# Reading a Nanobody Interface with an ABM Domain

The target is an ABM domain-containing protein from Gammaproteobacteria: MNNQIVCVATFVAKPGKADELSKAIQCLLEPTRREAGCLRYELNQSLENPHLFTMVEKFKSQADFDLHGAQPYLEHFRNTALKNLVESASVVLYQEIA

The starting binder is a nanobody: QVQLVESGGGSVQAGGSLRLSCAASGSSIRSYDVGWFRQAPGKEREGVAALASYLGIAYYANSVKGRFTVSLDNAKNTVYLQMNSLKPEDTALYYCAAVLLNKPITDVNVEFDYWGQGTQVTVSA

Structure prediction before any mutation:
Amino acid sequence: MNNQIVCVATFVAKPGKADELSKAIQCLLEPTRREAGCLRYELNQSLENPHLFTMVEKFKSQADFDLHGAQPYLEHFRNTALKNLVESASVVLYQEIA
Amino acid sequence: QVQLVESGGGSVQAGGSLRLSCAASGSSIRSYDVGWFRQAPGKEREGVAALASYLGIAYYANSVKGRFTVSLDNAKNTVYLQMNSLKPEDTALYYCAAVLLNKPITDVNVEFDYWGQGTQVTVSA
């Protein structure tokens, strides 16, 4: 049975903050990809709306997703970039089926 | 599955403060969206606050904005509701509730799957 967790995070930057937000999210890439449980961590920008970003993520298990959520660099992101640069955001979990 | 236990209720005079706790077990609370609800006698249950826990984003009912604050202590697997400047109208049975991250939330009007038993808050004039 597949225990892997897919996560889609969506971020809409505040007006004029898209470049700053992109740079702040990019700082999460290397430390997250070094997590033993991280299988995929990809930042995407909308072709139509440059303020709209998605992070497509995959972790080996729910426990690994929880460990990622507890990392100090993610907490730093919540308290800085997410607070100051983001107009709206969401996180939704999926099971990969194909 | 997550289990929720509320605590911290009690009696206080108007203008006072209380902090409610929602302790989670069985799962990490950060992987759930969490809400606080209240129900006064003879009234329908109403949403008070909601926390998109993974991102740390909070939403509040208009009646409590500026007075109530929701927060998460991930190390204790606990969500708090800090209630300041309490009014007699805040008297109710308070519940915490949780739902898996299966759709975005944008306000306190969220459907929740897991509920605590509630903790009573009584505010006297």
């Amino acid at each position: 049975m597949n225990n892997q967790i897919v996560c889609v995070a969506t971020f809409v930057a505040k007006p004029g903050k898209a470049d700053e937000l992109s740079k702040a999210i990019q700082c999460l890439l290397e430390p997250t990809r070094r997590e033993a449980g991280c299988l995929r961590y990809e930042l995407n920008q909308s072709l139509e709306n440059p303020h709209l970003f998605t992070m497509v993520e995959k972790f080996k298990s729910q426990a690994d997703f929880d460990l990622h959520g507890a990392q100090p660099y993610l907490e730093h992101f919540r308290n800085t970039a997410l607070k100051n640069l983001v107009e709206s955001a969401s996180v939704v979990l999926y099971q990969e089926i194909a | 599955q997550v289990q929720l236990v509320e605590s911290g209720g009690g009696s206080v005079q108007a203008g006072g403060s209380l902090r409610l706790s929602c302790a989670a077990s069985g799962s990490s609370i950060r992987s759930y969206d969490v809400g606080w609800f209240r129900q006064a006698p003879g009234k329908e249950r109403e949403g008070v606050a909601a926390l998109a826990s993974y991102l740390g984003i909070a939403y509040y009912a208009n009646s409590v904005k500026g007075r109530f604050t929701v927060s998460l202590d991930n190390a204790k697997n606990t969500v708090y509701l800090q209630m300041n400047s309490l009014k007699p109208e805040d008297t109710a049975l308070y519940y915490c509730a949780a739902v898996l991250l299966n759709k975005p939330i944008t306000d306190v009007n969220v459907e929740f799957d897991y509920w605590g038993q509630g903790t009573q808050v009584t505010v006297s004039a």

The target site combines a helical face, including F65, D66, G69, L74 and R78, with a strand running from A89 to L93. The nanobody's CDR1 loop meets the helical face, CDR3 meets the strand, and CDR2 reaches both. Numbering is sequential along each chain.

All structures and outcomes here are computed rather than measured, so they may be mistaken. Each mutant is built on the baseline, the best design so far, and only an improvement replaces it.

## Mutant 1

Problem: Binder G56 has no steady target contact, while L101 touches target F65, V91 and L93. What follows from G to D at position 56 with L to F at position 101?

Solution: The pair is computed to be unfavorable. No reliable pose emerges, and either mutation could be responsible.

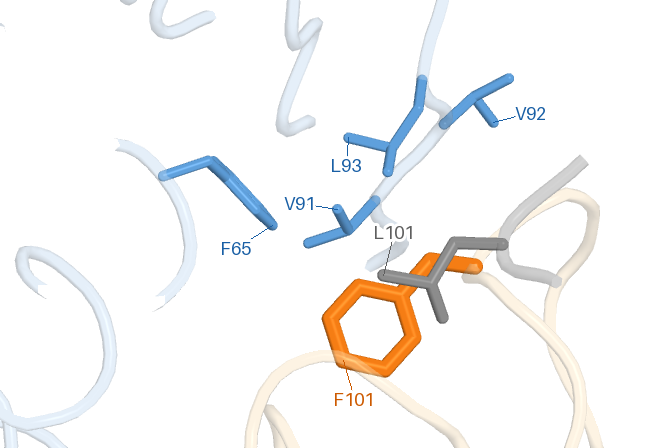
L to F at position 101, with the old side chain gray, the new one orange, and target F65, V91, V92 and L93 blue. Here and below, any dashes link polar atoms that lie close in one sampled model; only those that persist from model to model count as bonds in the text.

## Mutant 2

Problem: Binder Y54 rests against target F65, G69, L74 and V91, and binder L55 against L82, A89, S90 and V91. What about Y to W at position 54 with L to D at position 55?

Solution: This mutant is a far poorer predicted binder, with no dependable pose. Extra bulk or a charge on a nonpolar surface could be the cause.

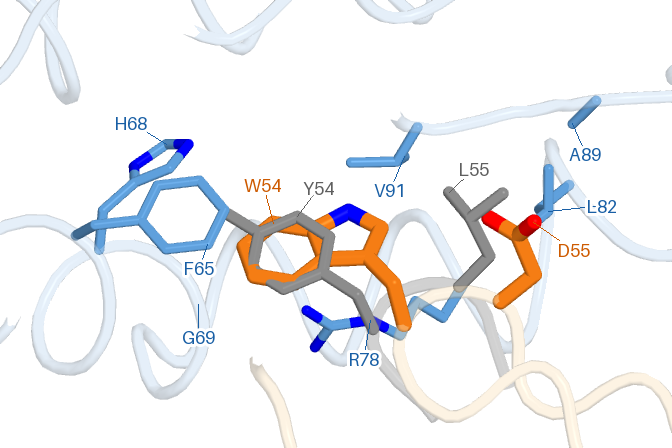
Y to W at position 54 and L to D at position 55, near target F65, R78, L82 and V91.

## Mutant 3

Problem: Binder S28 lies against target D66. Does S to N at position 28 matter?

Solution: Predicted binding is essentially unchanged, so serine stays. Asparagine touches D66 too, apparently adding nothing.

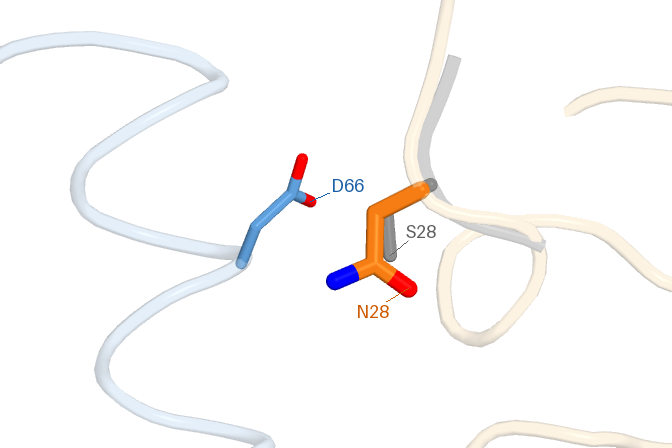
S to N at position 28, beside target D66.

## Mutant 4

Problem: Binder K103 grazes target V92. What does K to R at position 103 do?

Solution: It performs about the same in silico, and lysine stays. Arginine keeps the positive charge and makes no lasting target contact.

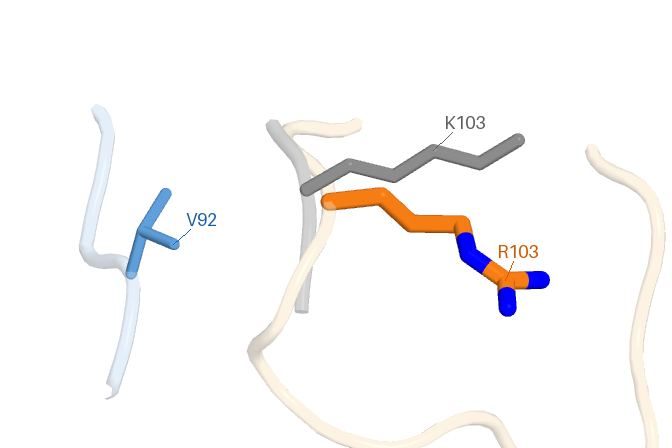
K to R at position 103, near target V92.

## Mutant 5

Problem: Return to binder S28, against target D66. How does S to T at position 28 fare?

Solution: It outperforms the baseline in silico and is carried forward. Threonine still touches D66, and its branching may hold the hydroxyl in a useful orientation.

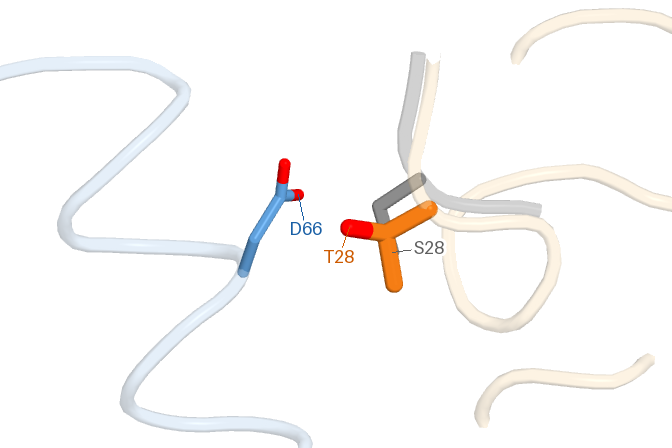
S to T at position 28, beside target D66.

## Mutant 6

Problem: Binder S53 makes no consistent target contact. What happens with S to Y at position 53?

Solution: The mutant is predicted to bind much more weakly. Its pose is uncertain, but a large ring may disturb the loop carrying binder Y54 and L55.

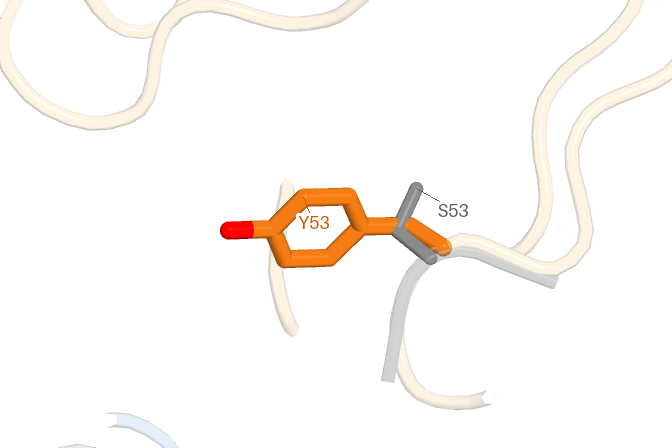
S to Y at position 53, with no target residue close enough to draw.

## Mutant 7

Problem: Neither binder S53 nor Y59 steadily touches the target. What of S to N at position 53 with Y to R at position 59?

Solution: Together they underperform in silico and yield no trustworthy pose. Position 53 may need a small residue, though the two effects cannot be separated.

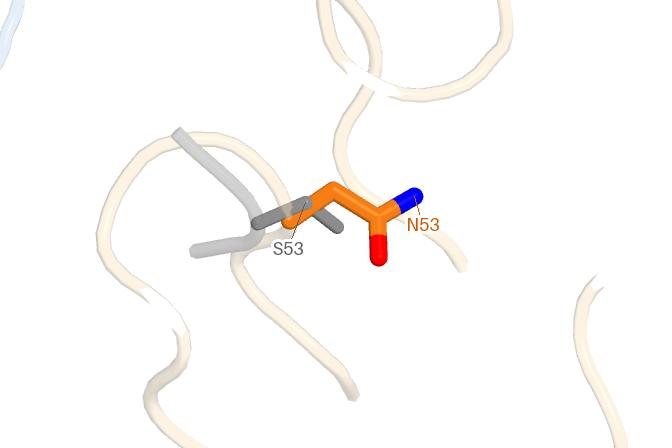
S to N at position 53, with no target residue in range.

## Mutant 8

Problem: Binder N102 only brushes target V92. What comes of N to T at position 102?

Solution: The mutation is computed to be favorable and joins the baseline. Threonine also just brushes V92, but binder Y54 gains a hydrogen bond to the backbone of target F65, suggesting an indirect effect on fit.

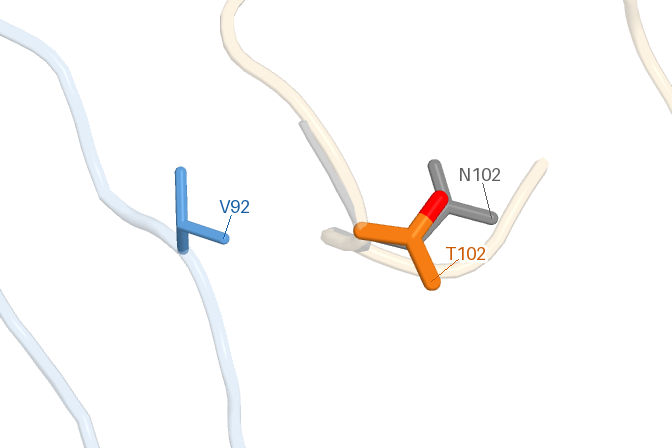
N to T at position 102, near target V92.

## Mutant 9

Problem: Binder L55 covers target L82, A89, S90 and V91. How does L to N at position 55 compare?

Solution: A much poorer predicted binder results, and it cannot be placed reliably. Asparagine is similar in size but polar, so this patch probably wants a hydrophobic partner.

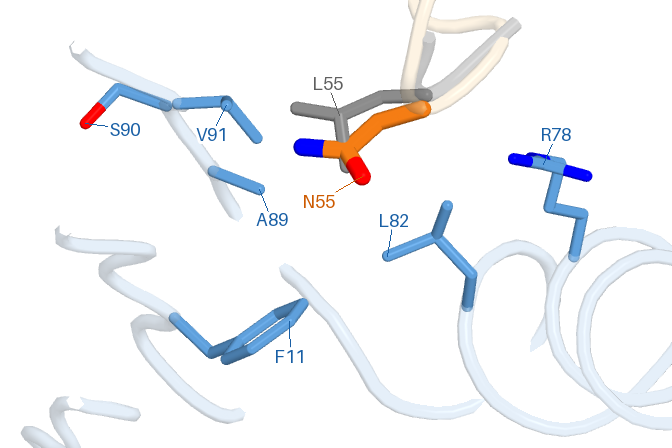
L to N at position 55, among target L82, A89, S90 and V91.

## Mutant 10

Problem: In the current baseline, binder T28 both touches and hydrogen-bonds to target D66. What does T to S at position 28 do?

Solution: The mutant is predicted to bind more weakly. Serine keeps the contact but loses the hydrogen bond, consistent with threonine positioning its hydroxyl better.

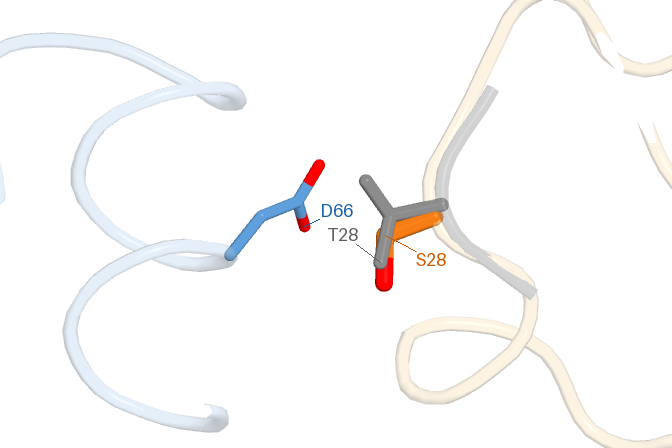
T to S at position 28, beside target D66.

## Mutant 11

Problem: Binder Y54 contacts target F65, G69, L74 and V91, and hydrogen-bonds to the F65 and G69 backbones. What about Y to Q at position 54?

Solution: This is computed to be strongly unfavorable. Glutamine still touches F65 and V91 but loses G69, L74 and those hydrogen bonds, while CDR1 contacts also slip. The aromatic ring likely fills space that a flexible polar chain cannot.

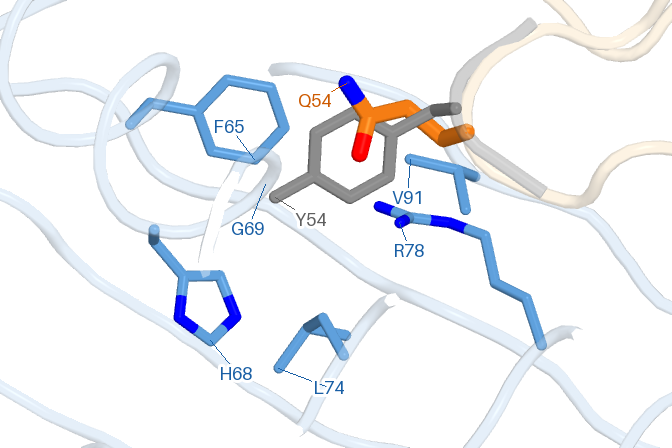
Y to Q at position 54, among target F65, G69, L74 and V91.

## Mutant 12

Problem: Binder S31 touches target F65 and hydrogen-bonds to D66, while binder L101 touches target F65 and L93. What follows from S to N at position 31 with L to T at position 101?

Solution: The pair greatly underperforms in silico. N31 keeps serine's contacts, and T101 trades F65 for V91 while retaining a backbone hydrogen bond to L93. Binder Y54 loses its bonds to the F65 and G69 backbones, possibly through either mutation.

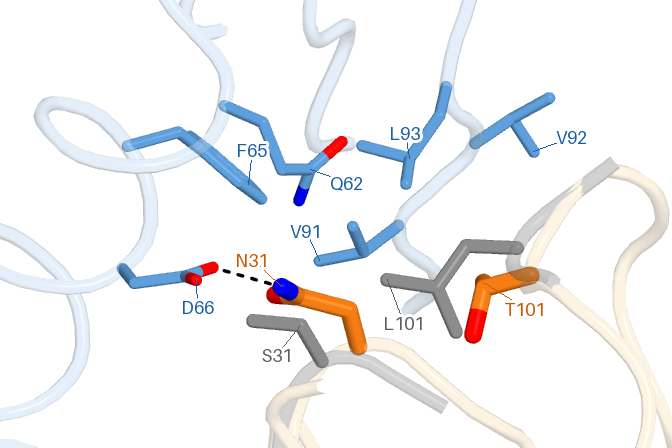
S to N at position 31 and L to T at position 101, near target F65, D66, V91 and L93.

## Mutant 13

Problem: With binder S31 against target F65 and D66, what does S to N at position 31 do alone?

Solution: It too gives a far poorer predicted binder. Local contacts survive, but binder Y54 again loses those hydrogen bonds and binder R30 leaves target G69. The larger side chain may nudge the interface out of register.

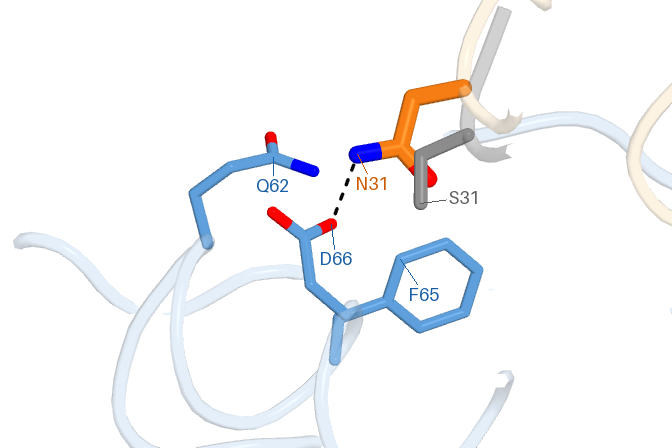
S to N at position 31, near target Q62, F65 and D66.

## Mutant 14

Problem: Binder T28 bonds to target D66, and binder L55 spans target L82 and A89 to V91. What about T to S at position 28 with L to I at position 55?

Solution: The combination is computed to be unfavorable. S28 lacks the hydrogen bond, and I55 reaches only A89. Leucine's shape may matter, but the serine mutation is already unfavorable alone.

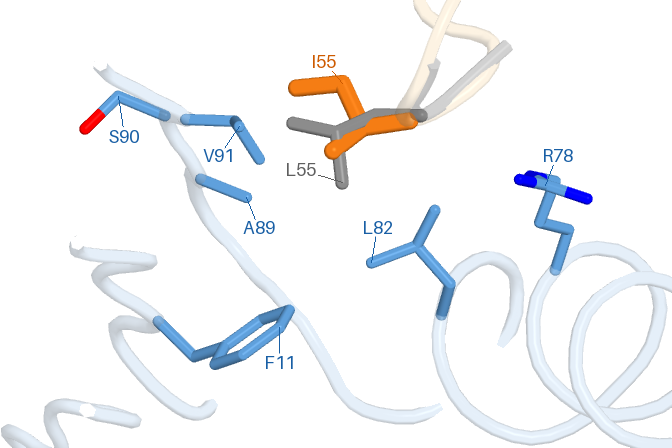
L to I at position 55, among target L82, A89, S90 and V91.

## Mutant 15

Problem: Binder K103 scarcely reaches target V92. How does K to L at position 103 fare?

Solution: It underperforms by a wide margin in silico. Leucine also only skims V92. Elsewhere some contacts form, while binder P104 leaves target S90 and binder Y54 loses its bond to target F65. These shifts do not clearly explain so large an effect.

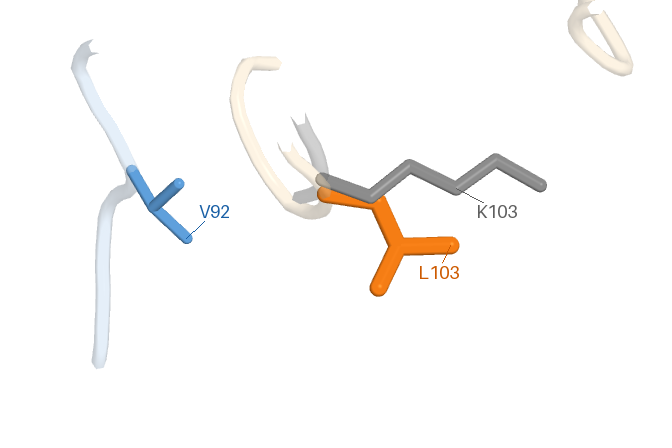
K to L at position 103, near target V92.

## Mutant 16

Problem: Binder Y54 sits among target F65, G69, L74 and V91. What comes of Y to R at position 54?

Solution: The mutant is predicted to bind far more weakly. Arginine keeps F65, V91 and the hydrogen bond to the F65 backbone, but loses G69 and L74. That bond seems unable to compensate for the missing ring.

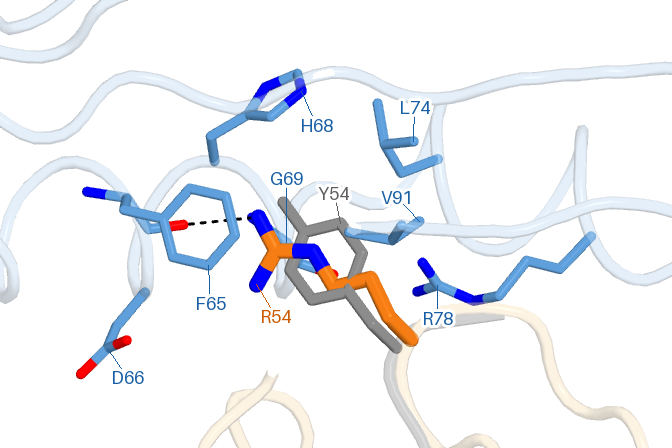
Y to R at position 54, among target F65, G69, L74, R78 and V91.

## Mutant 17

Problem: Binder Y54 hydrogen-bonds to the backbones of target F65 and G69, while binder L100 has no stable target contact. What about Y to F at position 54 with L to R at position 100?

Solution: The mutant is predicted to bind more tightly and becomes the baseline. F54 gives up those bonds but keeps the ring's contacts and adds target H68. Binder L55 gains target F11, and binder I57 gains target A89. Better nonpolar packing is a plausible reason, though R100, despite making no steady contact, may contribute.

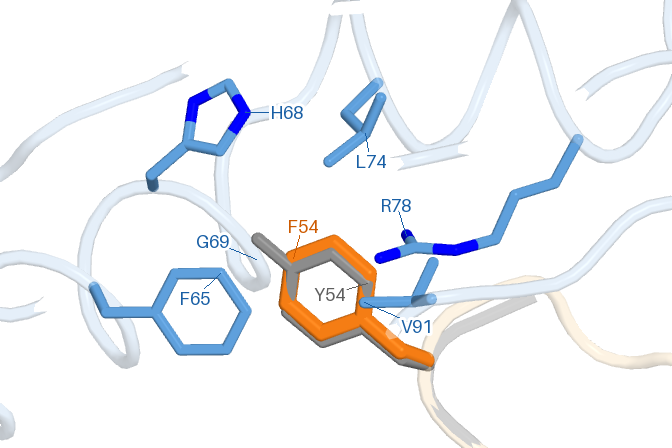
Y to F at position 54, among target F65, H68, G69, L74 and V91.

## What the target wants

Mutant 17 is the best overall and a far better predicted binder than the start: QVQLVESGGGSVQAGGSLRLSCAASGSTIRSYDVGWFRQAPGKEREGVAALASFLGIAYYANSVKGRFTVSLDNAKNTVYLQMNSLKPEDTALYYCAAVRLTKPITDVNVEFDYWGQGTQVTVSA

It carries T28, F54, R100 and T102, and its interface is modelled with confidence.

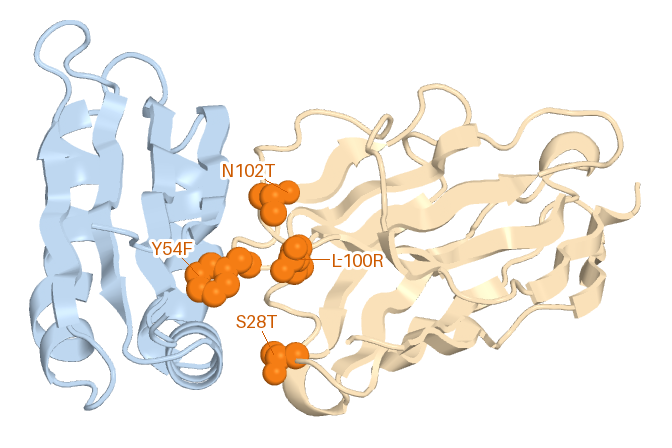
The final complex, with the target pale blue, the binder pale orange, and side chains that differ from the start as orange spheres.

The predictions favor a hydrophobic center in CDR2: a phenylalanine or tyrosine ring at binder position 54 against target F65, G69, L74 and V91, and leucine at 55 over the strand, supported by I57. In CDR3, binder L101 pairs its backbone with target L93, and binder P104 rests on target S90 and V92. Threonine at 102 and a positive residue at 103 are preferred despite little direct contact.

In CDR1, the predictions favor small hydroxyl side chains, T28 and S31, hydrogen-bonded to target D66, alongside a salt bridge from binder R30 to target E75. They disfavor larger residues at binder positions 31 and 53, flexible polar chains at 54, polar residues at 55, and leucine at 103.